# Designing an antibody against a DUF4177 domain-containing protein

The target is a DUF4177 domain-containing protein, and the sequence used here may be just one domain of it. The site is a helix together with the loops at either end and nearby parts of the fold.

Target sequence: MTTWEYATVPLMVHATKQILDNWGSDGWELVAVLPGAPTGTPTSTPEGNMVPPPPGNPVAYFKRPRGD

The binder is an antibody Fv with a heavy chain (HC) and a light chain (LC), each numbered sequentially rather than by an antibody scheme.

Starting design: VH: EVQLLESGGGLVQPGGSLRLSCAASGFTFSEYAMSWVRQAPGKGLEWVSSISADGGSTYYADSVKGRFTISRDNSKNTLYLQMNSLRAEDTAVYYCARHGGRGAKSPANMDVWGQGTTVTVSS VL: QAVLTQPASLSASPGASASLTCTLRSGIFVLYQFIYWYQQKPGSPPQYLLRYYSDDHKQQGSGVPSRFSGSKDASANAGILLISGLQSEDEADYYCMIPLNNGRVFGGGTKLTVL

Co-folded model of the target and the binder:
């Protein structure tokens, strides 16, 4: 019976292809890429409007068959 | 016990051909990607070729592309390397290696190695 | 520039630690690369030791003692094989390897002498 092992990896903008290729070479399949969590606290404009913090790097979700 | 046993090495003249075999036992051969890695006398390791578990994908080092052909017969639990147009720089011990992990895309690590078979290319 | 550069030799005393480096060429970032390590004793085939990406993503080879570990030096763009509590049996050649462009690339190897 196949069970799955998962990994979550930030995708750095300057090295996305390297990260994907490298994890693929270790037998991992990309399942999803989700937006990163917010980085920091909200700020305000001079008009008083809330400015949300920027998202972090996207996160890749990998899976592979669990080994013996 | 997981084992790999290479055979078919020998002395051959430049321009000649040789076919290496690697007999596998103690594991389900058809589930594992396989590689050939060579080592010239007194030198380091050099990856030569890899083949996927089902034989559908093959990969070669630039130094051997067009001259060497990796293949497998999963019904005989045997990996092959056909070496054509041999050159003096192909002189090495040739190791058969099993990649770790099961499936069509195995991890890059080679966790089981044979004892090697020696190929000597000289006039 | 070679893809992977290892020093040709290294000497260390029994009981000490040795750090074996594997420097990646410019354009390949060590922080985003699995680094695979192999040991080879004279007259024997290589043996897989471990692979290392991060402390959260690493794998020890079967039967490999815990005194062998991986790490990275990002400022040097290098993978590191750390061997603590050196024993005479650790005298061997050590190779790093990375997957690259559907192939594999080995470093030139480091001969470790335990004095």
């Amino acid at each position: 019976m196949t069970t799955w092992e998962y990994a979550t990896v930030p995708l750095m903008v300057h090295a996305t292809k390297q990260i994907l290729d490298n994890w693929g070479s270790d037998g991992w399949e990309l399942v999803a890429v989700l937006p990163g969590a917010p980085t920091g606290t909200p700020t305000s404009t001079p008009e008083g409007n809330m400015v949300p913090p920027p998202p972090g790097n996207p996160v890749a979700y990998f899976k592979r068959p669990r080994g013996d | 016990e997981v084992q790999l046993l290479e055979s078919g090495g020998g002395l051959v003249q430049p321009g000649g051909s040789l076919r290496l075999s690697c007999a596998a036992s103690g594991f389900t051969f058809s589930e594992y990607a396989m590689s050939w890695v060579r080592q010239a006398p007194g030198k380091g390791l050099e990856w030569v070729s890899s083949i996927s578990a089902d034989g559908g994908s093959t990969y070669y080092a630039d130094s051997v592309k067009g001259r060497f052909t990796i293949s497998r017969d999963n019904s005989k639990n045997t990996l092959y390397l056909q070496m054509n147009s041999l050159r003096a720089e192909d002189t090495a011990v040739y190791y058969c290696a099993r990649h770790g992990g099961r499936g069509a895309k195995s991890p890059a690590n080679m966790d089981v190695w044979g004892q090697g078979t020696t190929v000597t290319v000289s006039s | 520039q070679a893809v992977l550069t290892q020093p040709a030799s290294l000497s260390a005393s029994p009981g000490a630690s040795a750090s074996l480096t594997c420097t990646l060429r410019s354009g390949i970032f060590v922080l985003y690369q699995f680094i695979y390590w192999y040991q080879q004793k004279p007259g024997s085939p290589p043996q897989y030791l471990l692979r290392y990406y991060s402390d959260d993503h690493k794998q020890q080879g079967s039967g490999v003692p815990s005194r062998f570990s991986g790490s990275k030096d990002a400022s040097a763009n290098a993978g590191i094989l750390l061997i603590s509590g050196l024993q005479s049996e650790d005298e061997a050649d050590y190779y790093c390897m990375i997957p690259l462009n559907n192939g594999r690339v080995f470093g030139g190897g480091t001969k470790l002498t335990v004095l």

At the start, CDR-L1 lies along the target from M12 to D26. CDR-L2 rests against target W23 and A7, while CDR-L3 and CDR-H3 meet the end of the helix around target S25 and D26. Each step mutates the running best and is compared with it. All structures and binding effects here come from computation, not from measurement.

## The helix, from target Q18 to D26

Step 1 makes HC A108V in CDR-H3, where the alanine backbone hydrogen-bonds to the backbone of target S25. Predicted affinity is essentially unaltered, and the starting design remains the running best. Valine keeps the bond and adds packing on S25. Elsewhere, HC R102 gains a salt bridge to target D68 and LC Y32 loses its backbone bond to target N22, so gains and losses may cancel.

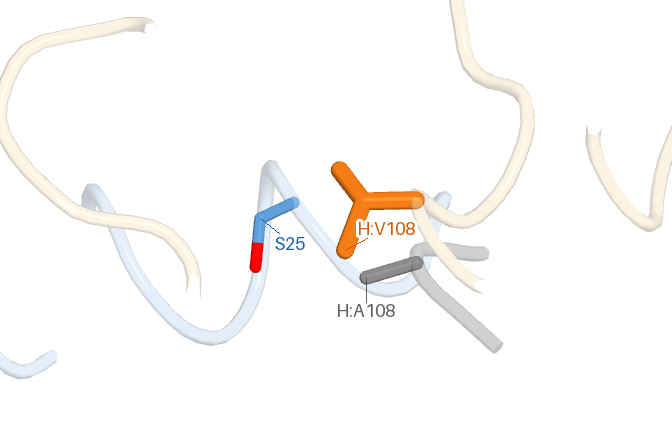
HC A108V beside target S25, with the old side chain in gray, the new one in orange and the target in blue. Dashes in these pictures mark polar contacts in a single prediction; the text follows the consensus of the predictions, so the two can differ.

Step 2 combines HC K105G with LC Q33N. The lysine only grazes target G27, while the glutamine hydrogen-bonds to target Q18 and N22. The variant shows predicted parity and is not kept. Asparagine preserves those bonds and packs on N22, and LC G27 gains a backbone bond to Q18. Perhaps offsetting this, target N22 loses its bond to LC Y32 and its packing with LC F34.

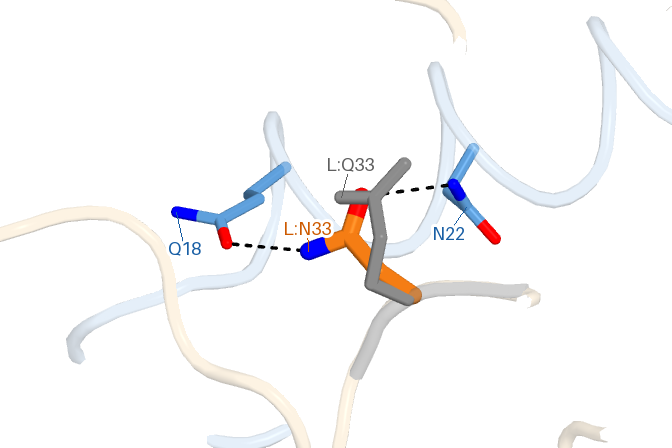
LC Q33N with target Q18 and N22.

## The patch around target M12, A15 and I19

Step 3 makes LC Y32K in CDR-L1. The tyrosine lies against target M12, H14, A15 and I19 and has a backbone hydrogen bond with N22. The substitution sharply reduces predicted affinity and is discarded. Lysine cannot be placed reliably, so there are no new contacts to read, but a flexible, charged side chain is probably a poor cover for this largely nonpolar patch.

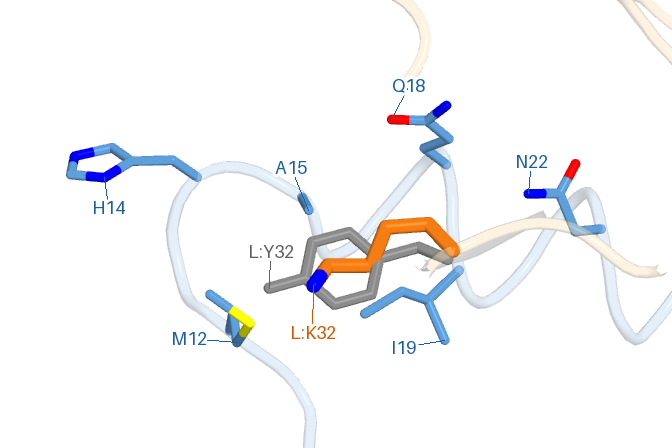
LC Y32K with target M12, H14, A15, Q18, I19 and N22.

Step 4 pairs LC Y32W, at the same patch, with LC P99G in CDR-L3, where proline rests on target S25. Computed affinity stays about level, and neither mutation is kept. Tryptophan covers target M12, A15, Q18 and I19 and retains the backbone bond. Glycine hardly reaches S25, and LC F29 loses its packing on target H14. Another aromatic ring seems acceptable at LC 32, although the two mutations could mask each other.

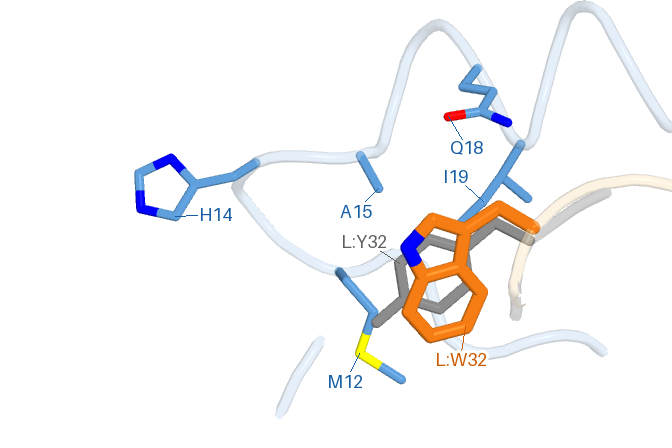
LC Y32W with target M12, H14, A15, Q18 and I19.

Step 5 replaces the same patch-covering tyrosine through LC Y32D. The result is a predicted affinity loss, so tyrosine stays. Again the modelled placement is uncertain. Since both charges fare badly, the likely problem is trading a broad ring for a group that prefers water.

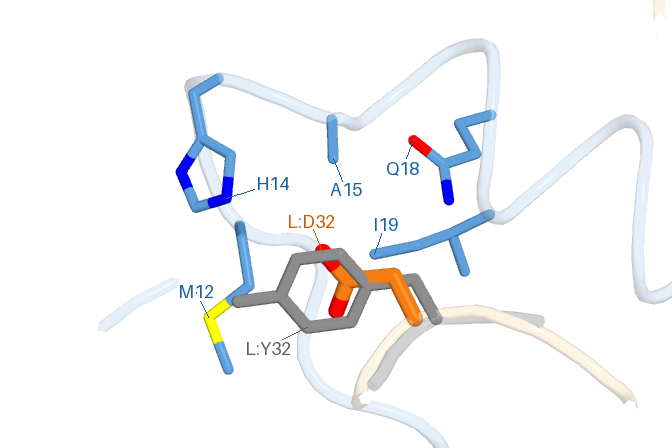
LC Y32D with target M12, H14, A15, Q18 and I19.

## The end of the helix and its acidic neighbours

Step 6 makes HC P107R and LC Q33T. The CDR-H3 proline sits against target D26, and the glutamine bonds to target Q18 and N22. Together the substitutions enhance predicted affinity, and both enter the running best. Arginine still packs on D26 and hydrogen-bonds to the backbone of target D68, though it comes near the positive target R64. Threonine keeps the bond to Q18 but not to N22. LC Y36 also loses its hydrogen bond to D26, and LC H57 its packing on target A7. These mixed changes do not clearly explain the gain, and neither mutation can be credited alone.

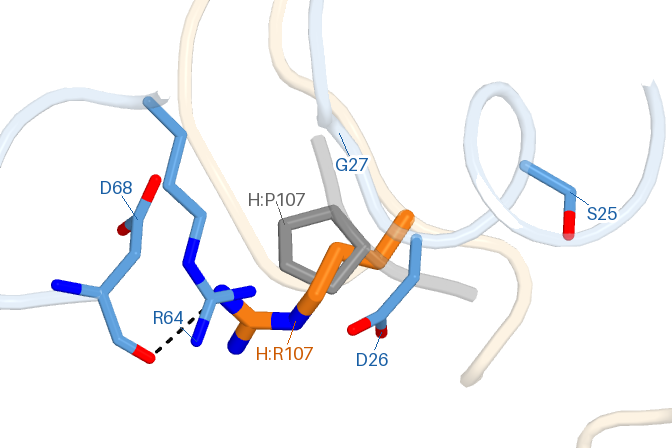
HC P107R with target S25, D26, G27, R64 and D68.

Step 7 makes LC Y36R in CDR-L1, where tyrosine now only brushes target S25 and D26. Modelled affinity improves, and the mutation is carried forward. Arginine hydrogen-bonds to the backbone and side chain of S25 and forms a salt bridge with D26. Its long, positive side chain probably suits the C-terminal end of a helix, where exposed carbonyl oxygens here lie beside an acidic residue.

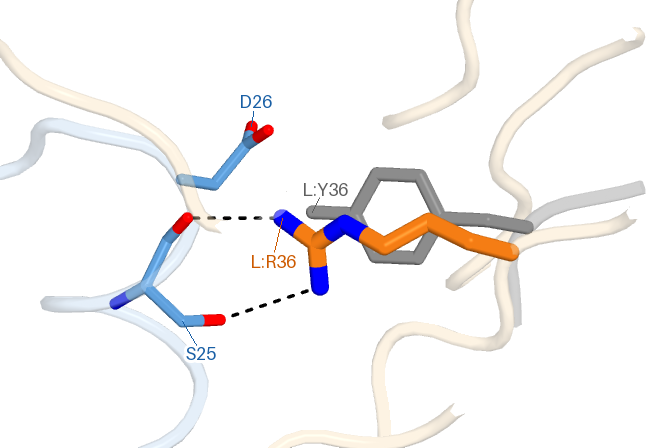
LC Y36R with target S25 and D26.

Step 8 repeats HC A108V in this new background, with alanine still bonded backbone to backbone with target S25. The prediction is parity, and alanine stays. Valine again adds packing on S25, which suggests that this small extra contact is worth little.

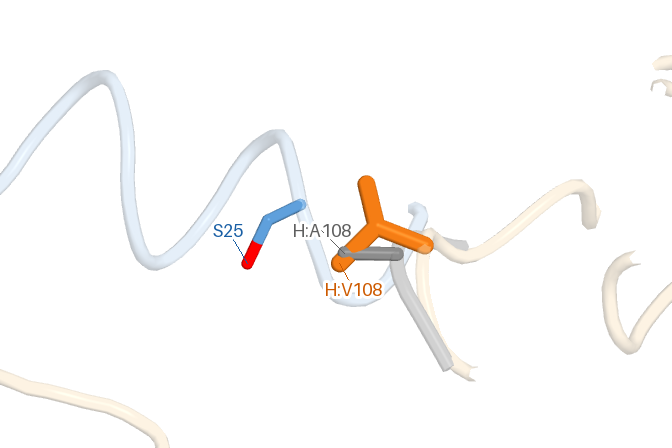
HC A108V with target S25.

Step 9 combines LC R36Y with LC L100H. The arginine is bonded to target S25 and D26, whereas the CDR-L3 leucine has no lasting contact with the target. The pair reduces expected affinity and is dropped. Tyrosine makes only glancing contact, and histidine finds no stable partner. Since this reverses step 7, losing the arginine's bonds is the likely cause, though histidine may contribute.

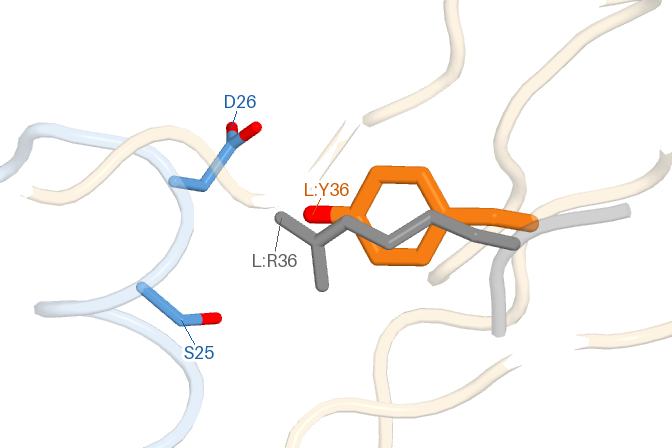
LC R36Y with target S25 and D26.

Step 10 makes HC A104R at a CDR-H3 position with no persistent target contact. Predicted affinity is about unchanged, so the running best stands. Arginine forms a salt bridge with target E29, and HC K105 gains packing on target D68. A salt bridge at the rim may barely repay the cost of shedding water and ordering a long side chain.

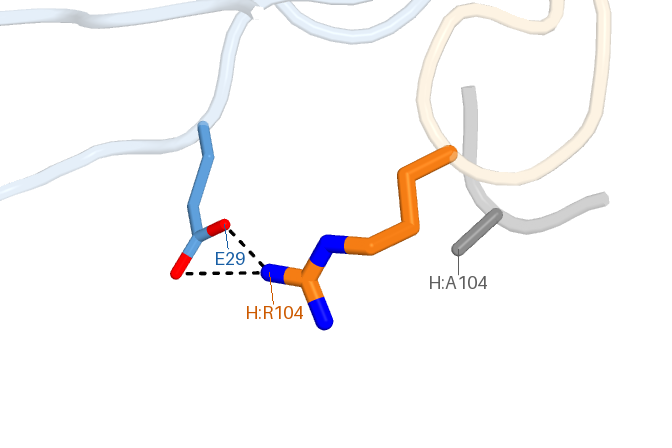
HC A104R with target E29.

## The light-chain loops along target H14 to W23

Step 11 makes LC Y53F in CDR-L2. In the running best, this tyrosine both packs against target W23 and hydrogen-bonds to it. The substitution is roughly neutral for computed affinity and is not adopted. Phenylalanine keeps the packing without the bond, so the hydroxyl appears dispensable.

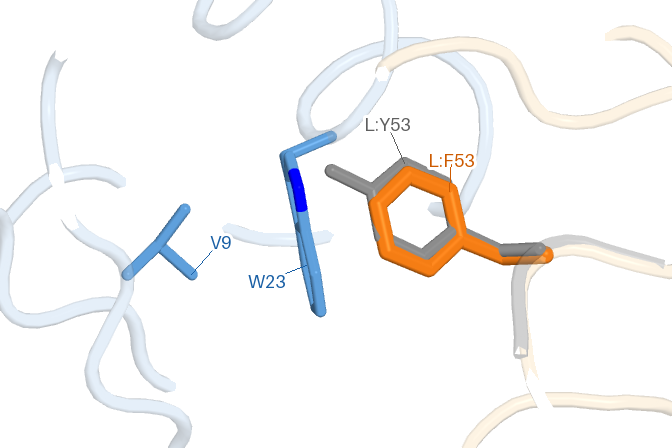
LC Y53F with target V9 and W23.

Step 12 makes LC I28S and LC T33S. The isoleucine skims target Q18, while the threonine bonds to Q18 and, in the current design, packs on target N22. The variant shows a predicted loss and is set aside. Both serines keep the earlier contacts with Q18, and LC Y32 gains packing there, but LC 33 no longer packs on N22. The missing threonine methyl may matter, or isoleucine may support the loop's shape; this step cannot separate them.

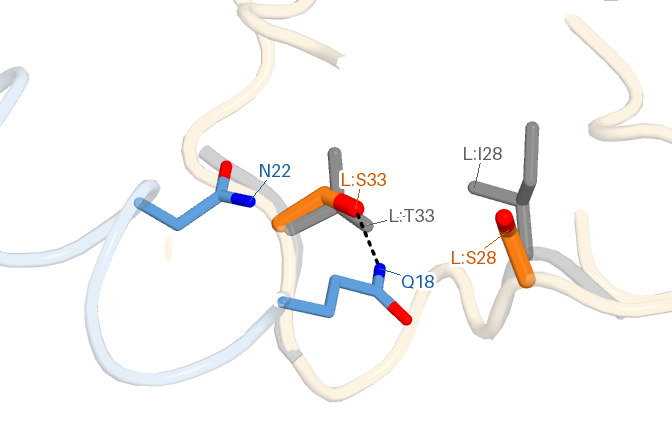
LC T33S and LC I28S with target Q18 and N22.

Step 13 makes LC F29Y and LC F34V in CDR-L1. LC F29 covers target H14 and A15, with a backbone bond to Q18. LC F34 spans target N22, W23 and D26, with a backbone bond to N22. Modelled affinity is compromised, and both phenylalanines stay. Tyrosine reproduces the old contacts, but valine loses W23 and D26. Target D26 also gives up its salt bridge with LC R36 and gains one with HC R107. The smaller side chain at LC 34 is a plausible cause, but it is not tested alone.

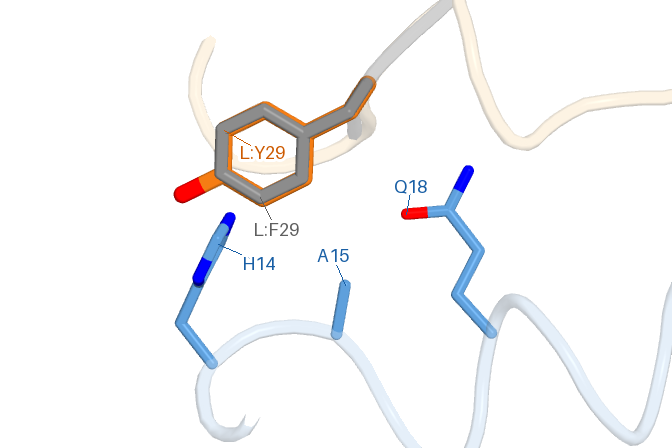
LC F29Y with target H14, A15 and Q18.

Step 14 pairs LC G27R, at a glycine that scarcely meets target Q18, with LC F34M, at the ring spanning target N22, W23 and D26. The substitutions lower predicted affinity and are not kept. Arginine gains no real contact, and methionine keeps the backbone bond but packs only on D26. LC T33 loses its packing on N22, and LC R36 again loses its salt bridge. The ring may help position its neighbours, although LC G27R could also disturb the loop.

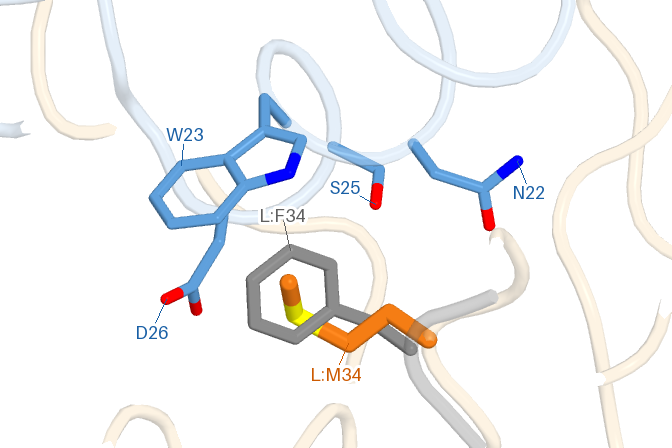
LC F34M with target N22, W23, S25 and D26.

Step 15 makes LC I28V and LC Y32R. The isoleucine lies at the edge of target Q18, and the tyrosine covers target M12, H14, A15 and I19. A large predicted loss follows, leaving the running best unchanged. Neither new residue has a dependable modelled position. The valine's share is unknown, but the result fits the other charged replacements at LC 32.

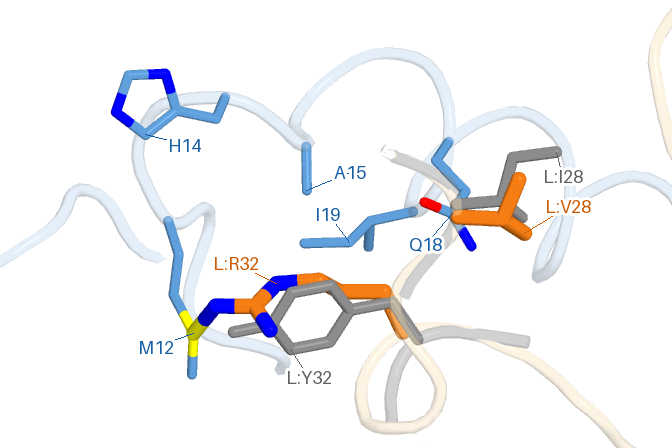
LC Y32R and LC I28V with target M12, H14, A15, Q18 and I19.

Step 16 combines LC F29Y with LC F34H, changing the ring on target H14 and A15 and the ring on target N22, W23 and D26. Expected affinity falls, and the pair is dropped. Both new rings retain the old contacts, and tyrosine adds packing on target Q18, but LC Y32 loses its backbone bond to N22. The contacts explain little here; the greater polarity of either ring may carry a cost.

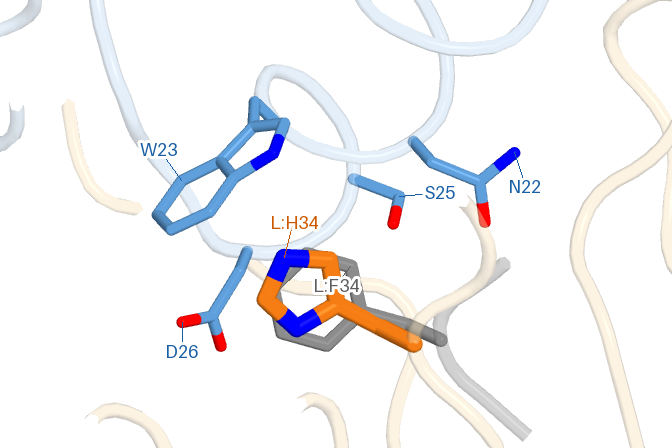
LC F34H with target N22, W23, S25 and D26.

Step 17 makes LC F29Q alone, removing the ring that rests on target H14 and A15. The substitution reduces computed affinity, so phenylalanine stays. Glutamine keeps the backbone bond to target Q18 but loses the packing, while LC Y32 gains contact with Q18. This suggests that the ring's packing matters in its own right.

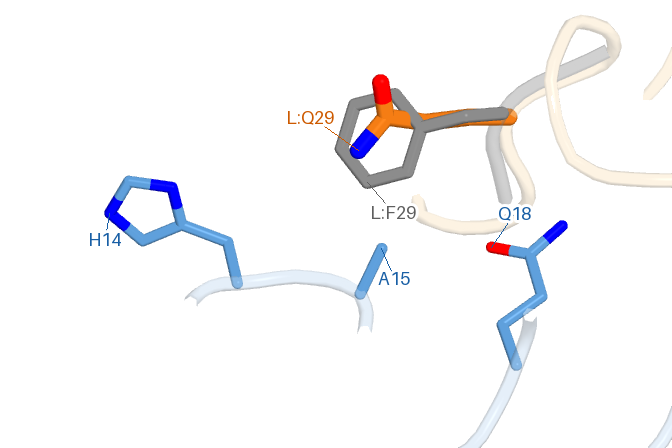
LC F29Q with target H14, A15 and Q18.

## The CDR3 loops on either side of target S25

Step 18 makes HC K105S and LC P99Y. The lysine now packs against target P65, and the proline against target S25. The variant brings a predicted affinity gain and becomes the running best. Serine keeps the P65 contact, while tyrosine extends across target D21 as well as S25. Broader coverage of the helix may help, as may removing a positive charge in the region of target R64, but neither effect is isolated.

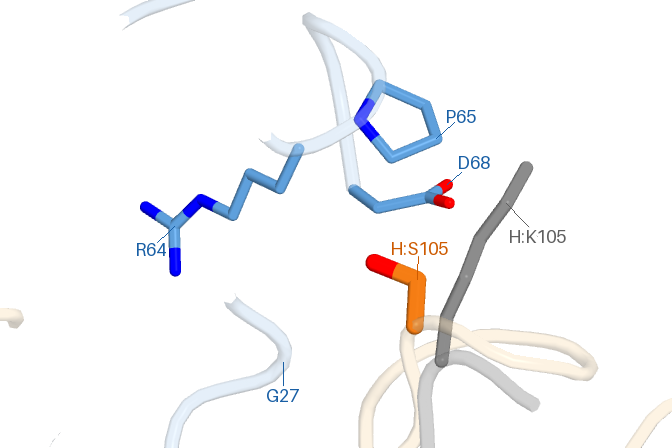
HC K105S with target G27, R64, P65 and D68.

## The whole interface

The best design overall carries HC K105S and P107R with LC Q33T, Y36R and P99Y. It is predicted to bind far better than the start, and its interface is modelled with confidence.

Final design: VH: EVQLLESGGGLVQPGGSLRLSCAASGFTFSEYAMSWVRQAPGKGLEWVSSISADGGSTYYADSVKGRFTISRDNSKNTLYLQMNSLRAEDTAVYYCARHGGRGASSRANMDVWGQGTTVTVSS VL: QAVLTQPASLSASPGASASLTCTLRSGIFVLYTFIRWYQQKPGSPPQYLLRYYSDDHKQQGSGVPSRFSGSKDASANAGILLISGLQSEDEADYYCMIYLNNGRVFGGGTKLTVL

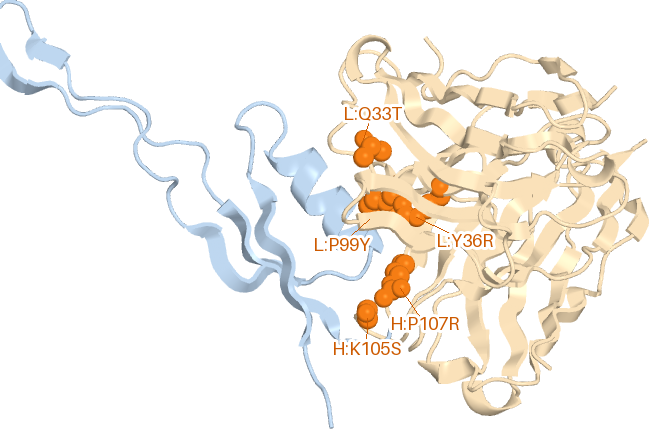
The final complex, with the target in pale blue, the binder in pale orange and the side chains that differ from the start as orange spheres.

The predictions favor aromatic cover along the helix and the loop before it. That means phenylalanine at LC 29 on target H14 and A15, tyrosine or perhaps tryptophan at LC 32 on target M12, A15 and I19, and phenylalanine at LC 34 across target N22, W23 and D26. Either tyrosine or phenylalanine serves at LC 53 against W23.

At the end of the helix they favor arginine at LC 36, which bonds to target S25 and joins LC R51 in pairing with target D26. HC 108 supplies a backbone bond with either alanine or valine. HC R107 with LC T33, and HC S105 with LC Y99, are supported only as pairs.

Above all, the predictions argue against charge at LC 32. They also disfavor giving up LC R36 or the ring at LC 29 and, on the evidence of paired mutations, smaller or more polar residues at LC 34 and serines at LC 28 and 33 together.